# Mutating a nanobody against 2-C-methyl-D-erythritol 2,4-cyclodiphosphate synthase

The target is 2-C-methyl-D-erythritol 2,4-cyclodiphosphate synthase from a Gammaproteobacteria bacterium.

Target sequence: MTSDLRIGFGVDYHQIQKGNSMILGGIEIDCGYSIIAHSDGDIILHSVCDALLGAASMGDLGTVFTEDESTKNISSSVLLNQVLNLISKGSYQIVNLDITYVGEVPRISKHREKILSNLSKLMNLNEELLSIKSTTTDKLGAIGNREGIACYCSALIQKK

Starting nanobody, numbered sequentially: QVQLVESGGGLVQPGGSLRLSCAASRSISSYVELGWYRQAPGKERESVASHFKNGKTTYADSVKGRFTISRDNAKNTVYLQMNSLKPEDTAVYYCTTYKFYTNEESWGQGTQVTVSS

Structure prediction before any mutation:
């Protein structure tokens, strides 16, 4: 029995506007909308990062950054790599991840295989340990009106 | 850029104690992780202890319960209190810093700890 298992939960959301594309899970998707963010706004990768940090009791992305600030220009794929380095320094390994995207656009199901393949490469993790699902809010609220998107990630990690 | 200088090593008998210090040339409050590694002759470097910015600490299984890492941000100093020392703890001990944004690691020159009767 493993008493050294840890669960983490990451949440991220952003406003969106009419535009050309979004970057989600490190994949550019031409969907007629863009994310309003200083970075690439990749809420899939951000929620993954926060889930992993939370599982390791290391806080969230806001906690690990320095005040120095030029973080505005760093891609979310690079942030994920740095989070993975930090998880490794804590002597943790990833067991699995479960991701839920909430939004009216884009239709994640058409891109699921590409997103999972890219996450597998970025994280050096077998695709069988990764799951991405999607839903809408049934047109309720800001997300239902195409004004925002959300992503949730559960992560299981273990010591060693 | 940051200079790390370890001190406090030496020769000690089994069961004894030592306190290692690591003085940094710059503020340590911004580093996401401060750590101690060690390297015994003929072995690879191994992590001993880490102190994260949010206050979390981690330890190698071989030192858990015997070693304590701490920091003093006002003095820009990281400490490793080593109790109940064993011959297996004999190594050169290195202080490290890790800055998340730049993915930078910095290392000191090391201090020798020898545990021998």
């Amino acid at each position: 029995m493993t008493s050294d298992l840890r669960i983490g939960f990451g949440v991220d959301y952003h406003q969106i506007q009419k535009g050309n594309s979004m970057i989600l899970g490190g994949i550019e998707i031409d969907c007629g909308y863009s994310i309003i963010a200083h970075s690439d706004g990749d809420i899939i990768l951000h929620s993954v990062c926060d889930a992993l940090l939370g599982a390791a009791s290391m806080g969230d992305l806001g906690t690990v950054f320095t005040e120095d600030e030029s973080t505005k220009n760093i891609s979310s794929s690079v942030l994920l790599n740095q989070v993975l380095n930090l998880i490794s320094k804590g002597s943790y390994q990833i067991v699995n991840l479960d991701i839920t995207y909430v939004g009216e656009v884009p239709r994640i199901s058409k891109h699921r295989e590409k997103i999972l393949s890219n996450l597998s490469k970025l994280m050096n993790l077998n695709e069988e340990l990764l799951s991405i699902k999607s839903t809408t809010t049934d047109k309720l609220g800001a997300i239902g009106n195409r004004e925002g998107i959300a992503c949730y990630c559960s992560a299981l990690i273990q010591k060693k | 850029q940051v200079q790390l200088v370890e001190s406090g090593g030496g020769l000690v008998q089994p069961g004894g104690s030592l306190r290692l210090s690591c003085a940094a040339s710059r503020s340590i409050s911004s580093y996401v992780e401060l750590g101690w590694y060690r390297q015994a002759p003929g072995k690879e470097r191994e992590s001993v202890a880490s102190h994260f910015k949010n206050g979390k600490t981690t330890y190698a299984d071989s030192v858990k319960g015997r070693f304590t890492i701490s920091r003093d941000n006002a003095k820009n100093t990281v400490y490793l209190q080593m109790n109940s020392l064993k011959p297996e703890d004999t190594a050169v001990y290195y202080c490290t810093t890790y800055k998340f944004y730049t993915n930078e690691e910095s290392w000191g020159q090391g201090t020798q700890v020898t545990v021998s009767s």

Every structure and effect here comes from computational modelling of the interface, not from measurement.

## CDR2 and the surrounding loops

The first design is F52->E + K53->E. In the binder's CDR2, F52 rests on target M58 and L86, while K53 hydrogen-bonds to the backbone of target F65. Predicted binding is weaker. No reliable pose emerges, but a carboxylate is probably a poor partner for methionine and leucine.

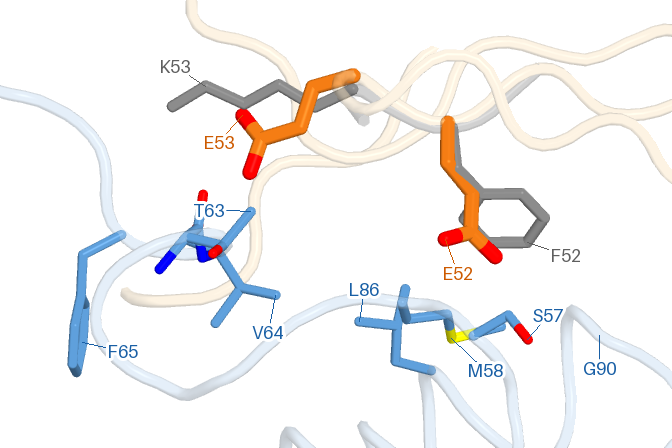
F52->E + K53->E overlaid on the template's pose near target M58, F65 and L86, with old side chains gray, new ones orange and target residues blue. Here and below, any dashes link polar atoms that lie close in one sampled model; some don't hold up in repeat predictions, and the text doesn't count them.

S30->Y + E105->Y replaces a CDR1 serine touching target T66 and a CDR3 glutamate salt-bridged to target K89. This weakens predicted binding and leaves the docking uncertain. Losing the charge pair may matter, as may the added bulk.

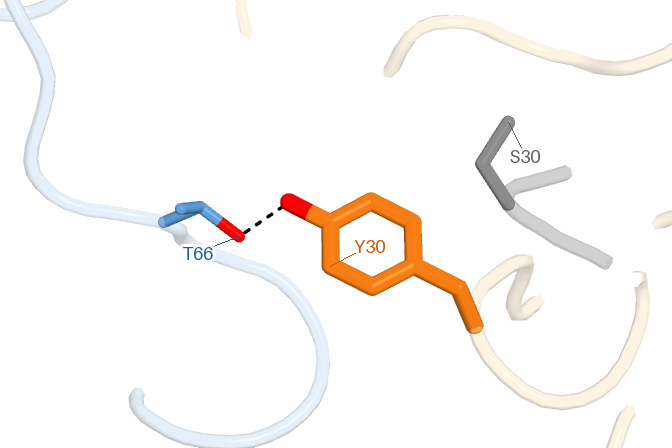
S30->Y beside target T66.

F52->I + F100->Y changes the ring on target M58 and L86, along with a CDR3 ring nestled among target V64, F65, L79, Q82, V83 and L86. The pair is predicted to bind more weakly. Its placement is unresolved, though that largely nonpolar pocket may have little use for a hydroxyl.

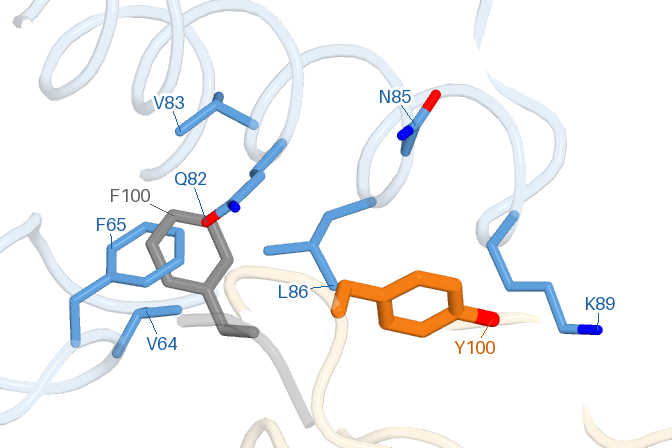
F100->Y among target V64, F65, Q82 and L86.

In S30->K + T58->H, the serine against target T66 changes together with a CDR2 threonine that only grazes target K89 and G90. Predicted binding comes out weaker, so the starting sequence remains the template. There is no dependable pose, and such light original contacts do not explain the drop.

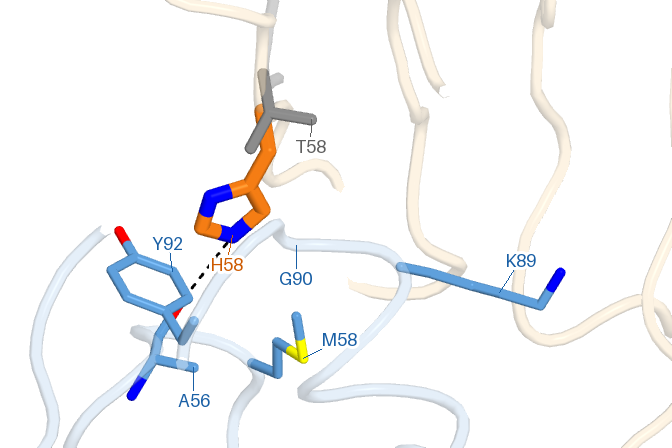
T58->H near target K89, G90 and Y92.

## CDR3 and the helices around target Q82

F100->I + E105->Q alters the ring in the target's V64/F65/L86 pocket and the glutamate paired with target K89. The result is weaker predicted binding, without a settled pose. Either the smaller pocket residue or the neutralized charge could be responsible.

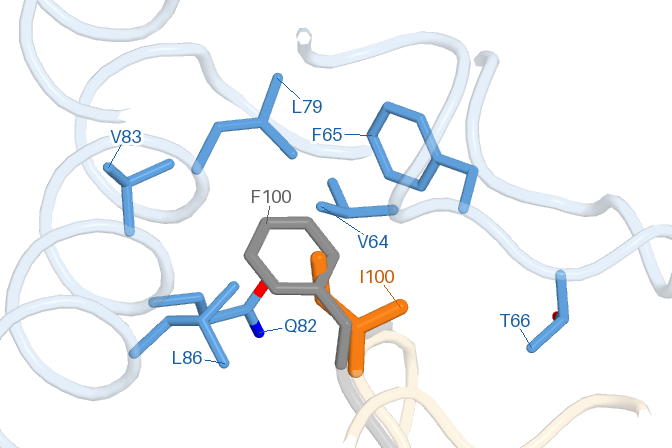
F100->I overlaid on the template's pose among target V64, F65, V83 and L86.

Next comes N54->S + Y101->G. In CDR2, N54 touches target M58 and hydrogen-bonds to the S57 backbone. In CDR3, Y101 lies against target F65, E69, S70, T71 and I74, bonding to the S70 backbone and, through its own backbone, to Q82. Predicted binding is far stronger, and this becomes the template.

Binder S54 keeps the asparagine's contacts, while G101 retains only the backbone bond to target Q82. Binder K53 trades its bond to target F65 for one to T66; binder S30 leaves T66, and N103 loses its bond to target N85. Contacts alone do not explain the gain. Glycine may let CDR3 settle with less strain, although the serine could also contribute.

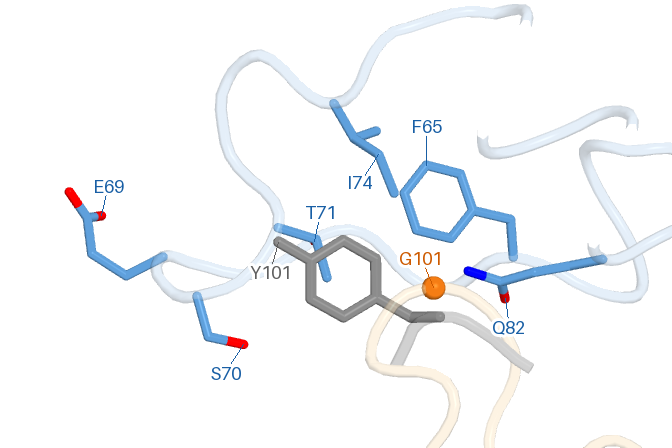
Y101->G beside target F65, S70, I74 and Q82.

K53->P + G101->A replaces a lysine now bonded to target T66 and the T63 backbone, plus the glycine bonded to target Q82. Binding is predicted to be much weaker, with no trustworthy pose. Proline cannot make lysine's hydrogen bonds, and both mutations restrict the backbone, which may distort the loops.

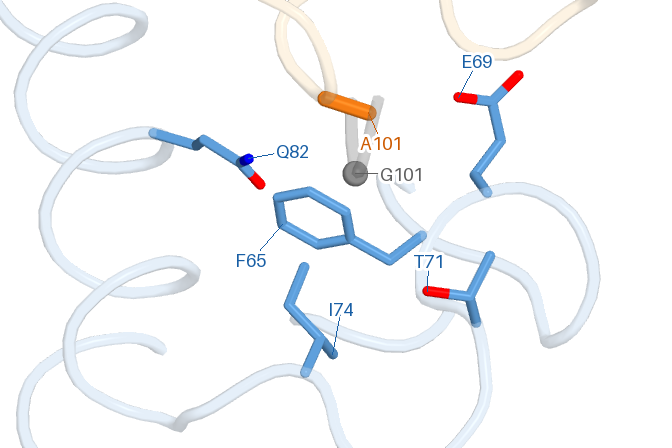
G101->A near target F65, T71, I74 and Q82.

V32->A + Y98->L changes a CDR1 valine touching target V64 and L86 and a CDR3 tyrosine lying on target L86 and K89. Predicted binding weakens sharply. The geometry is uncertain, but trimming both may leave too little cover over target L86.

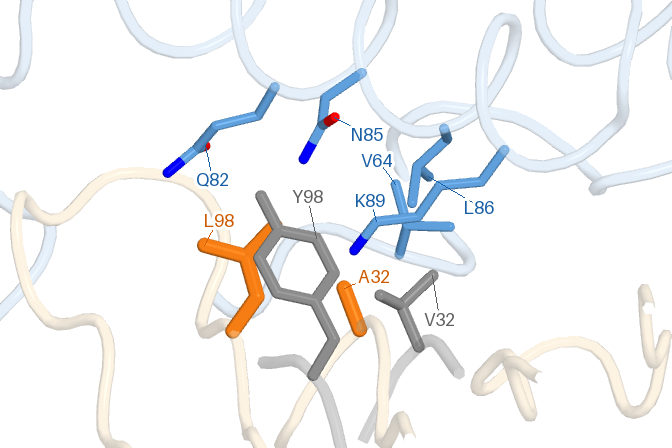
V32->A + Y98->L near target V64, N85, L86 and K89.

F100->Y + E105->R revisits the pocket ring, which now also reaches target L61, and the salt bridge to target K89. Predicted binding is far weaker, and the binder cannot be placed reliably. Arginine would plausibly repel that lysine, while the hydroxyl may again be costly to bury.

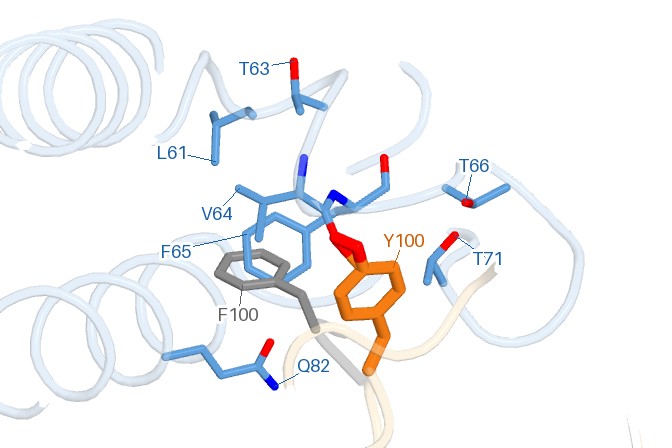
F100->Y near target L61, V64, F65 and Q82.

## The hydrophobic patch and its rim near target K89

T58->Q + F100->I pairs a threonine lacking any consistent target contact with the ring in the hydrophobic pocket. Predicted binding is stronger, and both mutations enter the template.

Binder Q58 touches target G90 and hydrogen-bonds to K159 and the K89 backbone. Binder I100 keeps target V64, F65, Q82, V83 and L86 but no longer reaches L61 or L79. Elsewhere, binder Y98 gains a bond to target N85, while binder E33 loses a salt bridge to target K89. The pocket evidently tolerates an aliphatic residue, which casts suspicion on E105->Q in the earlier pairing, though the template differs.

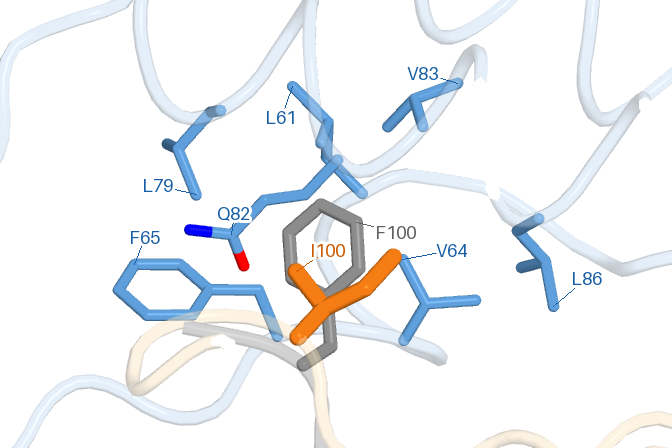
F100->I among target L61, V64, F65, L79 and L86.

F52->M + N103->D changes the ring spanning target M58, L86 and K89 and a CDR3 asparagine against target Q82. Much weaker predicted binding follows. Binder D103 still touches Q82, but M52 reaches only target M58, and binder Q58 loses its new contacts. A flexible methionine may fail to bridge the patch as the ring does, though the added charge could also hurt.

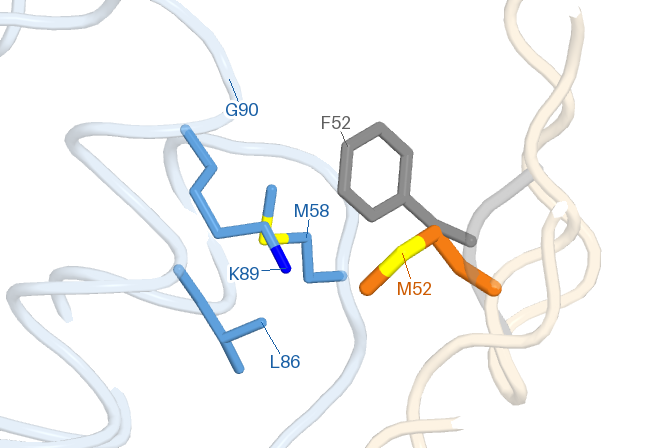
F52->M beside target M58, L86, K89 and G90.

V32->A + Q58->T shortens the valine on target V64 and L86 and reverts the glutamine bonded to target K89 and K159. Predicted binding strengthens, making this the template.

Binder A32 touches only target L86, and T58 merely brushes the surface. However, binder F52 gains target G90, and binder K56 now lies against target A56 and bonds to its backbone. Smaller side chains may let CDR2 seat more closely. The glutamine's bonds look dispensable here, and Y98->L becomes the likelier culprit in the earlier alanine design.

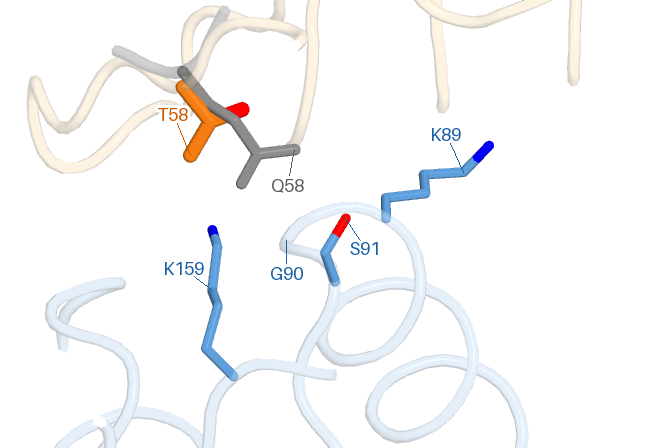
Q58->T near target K89, G90 and K159.

## The loops facing target Q82 to G90

E33->W + G101->H replaces a CDR1 glutamate resting on target K89 and the glycine bonded to target Q82. Binding is far weaker in the prediction. Binder W33 still meets K89, while H101 touches target F65 and cedes the Q82 bond to binder I100's backbone. Binder Y98 also loses its bond to target N85, suggesting that added bulk shifts CDR3.

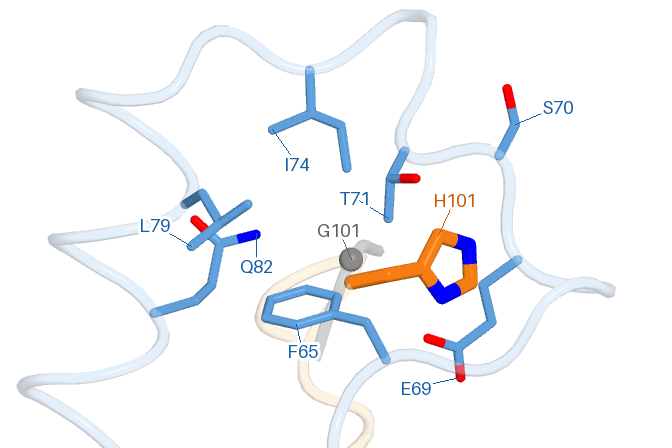
G101->H near target F65, S70, I74 and Q82.

F52->N + G101->I changes that same glycine and the ring covering target M58, L86, K89 and G90. Predicted binding weakens greatly, leaving no credible pose. Asparagine probably covers the patch poorly, and branched isoleucine may not fit the backbone shape glycine adopts.

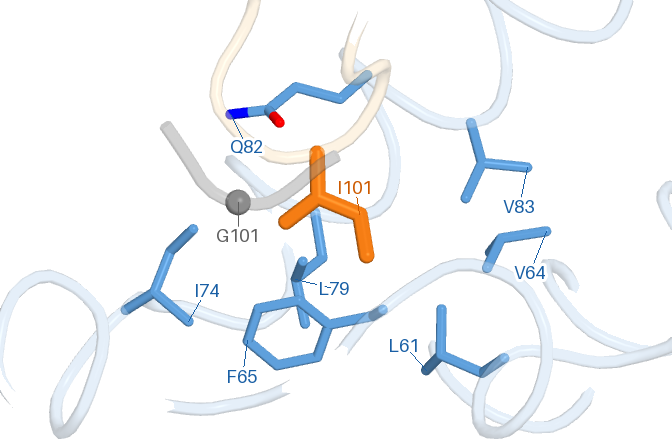
G101->I overlaid on the template's pose near target F65, I74, L79 and Q82.

F52->Y + Y98->R adds a hydroxyl to that CDR2 ring and replaces the tyrosine that bonds to target N85 and leans on K89. This design is predicted to bind much more weakly. Without a firm pose, a buried hydroxyl and repulsion from target K89 are only possible explanations.

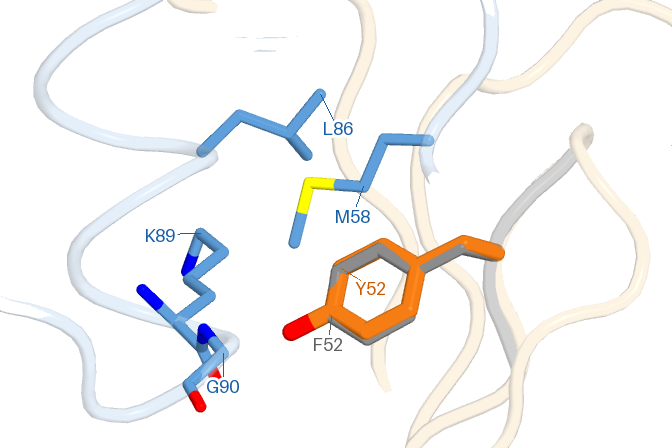
F52->Y overlaid on the template's pose beside target M58, L86, K89 and G90.

## The whole interface

The best design overall is V32->A + N54->S + F100->I + Y101->G, with a confidently modelled interface and far stronger predicted binding than the start.

Final sequence: QVQLVESGGGLVQPGGSLRLSCAASRSISSYAELGWYRQAPGKERESVASHFKSGKTTYADSVKGRFTISRDNAKNTVYLQMNSLKPEDTAVYYCTTYKIGTNEESWGQGTQVTVSS

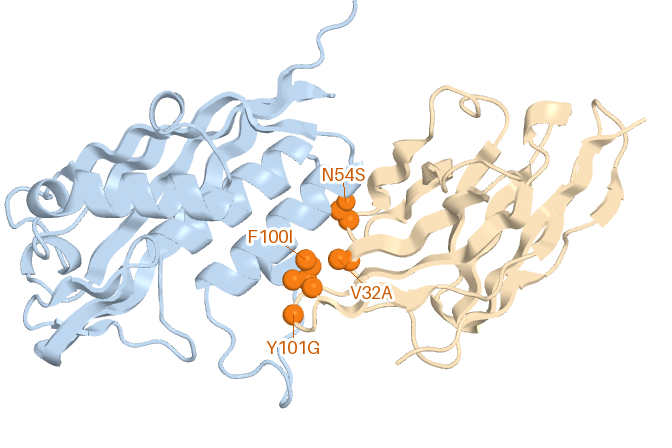
The final complex, with the target pale blue, the binder pale orange and side chains that differ from the start as orange spheres.

The predictions favor nonpolar cover around target L86: binder F52 toward target M58, I100 toward target V64 and F65, and room for a small alanine at binder position 32. They also favor glycine at 101, its backbone bonded to target Q82. Around this core, binder Y98 bonds to target N85, E105 pairs with target K89, and binder K53, S54 and K56 grip the target backbone.

Because every mutation comes paired, individual preferences remain inferences. The predictions disfavor designs that replace binder F52 or Y98, put a hydroxyl at 100, add a side chain at 101, or remove the negative charge at 105.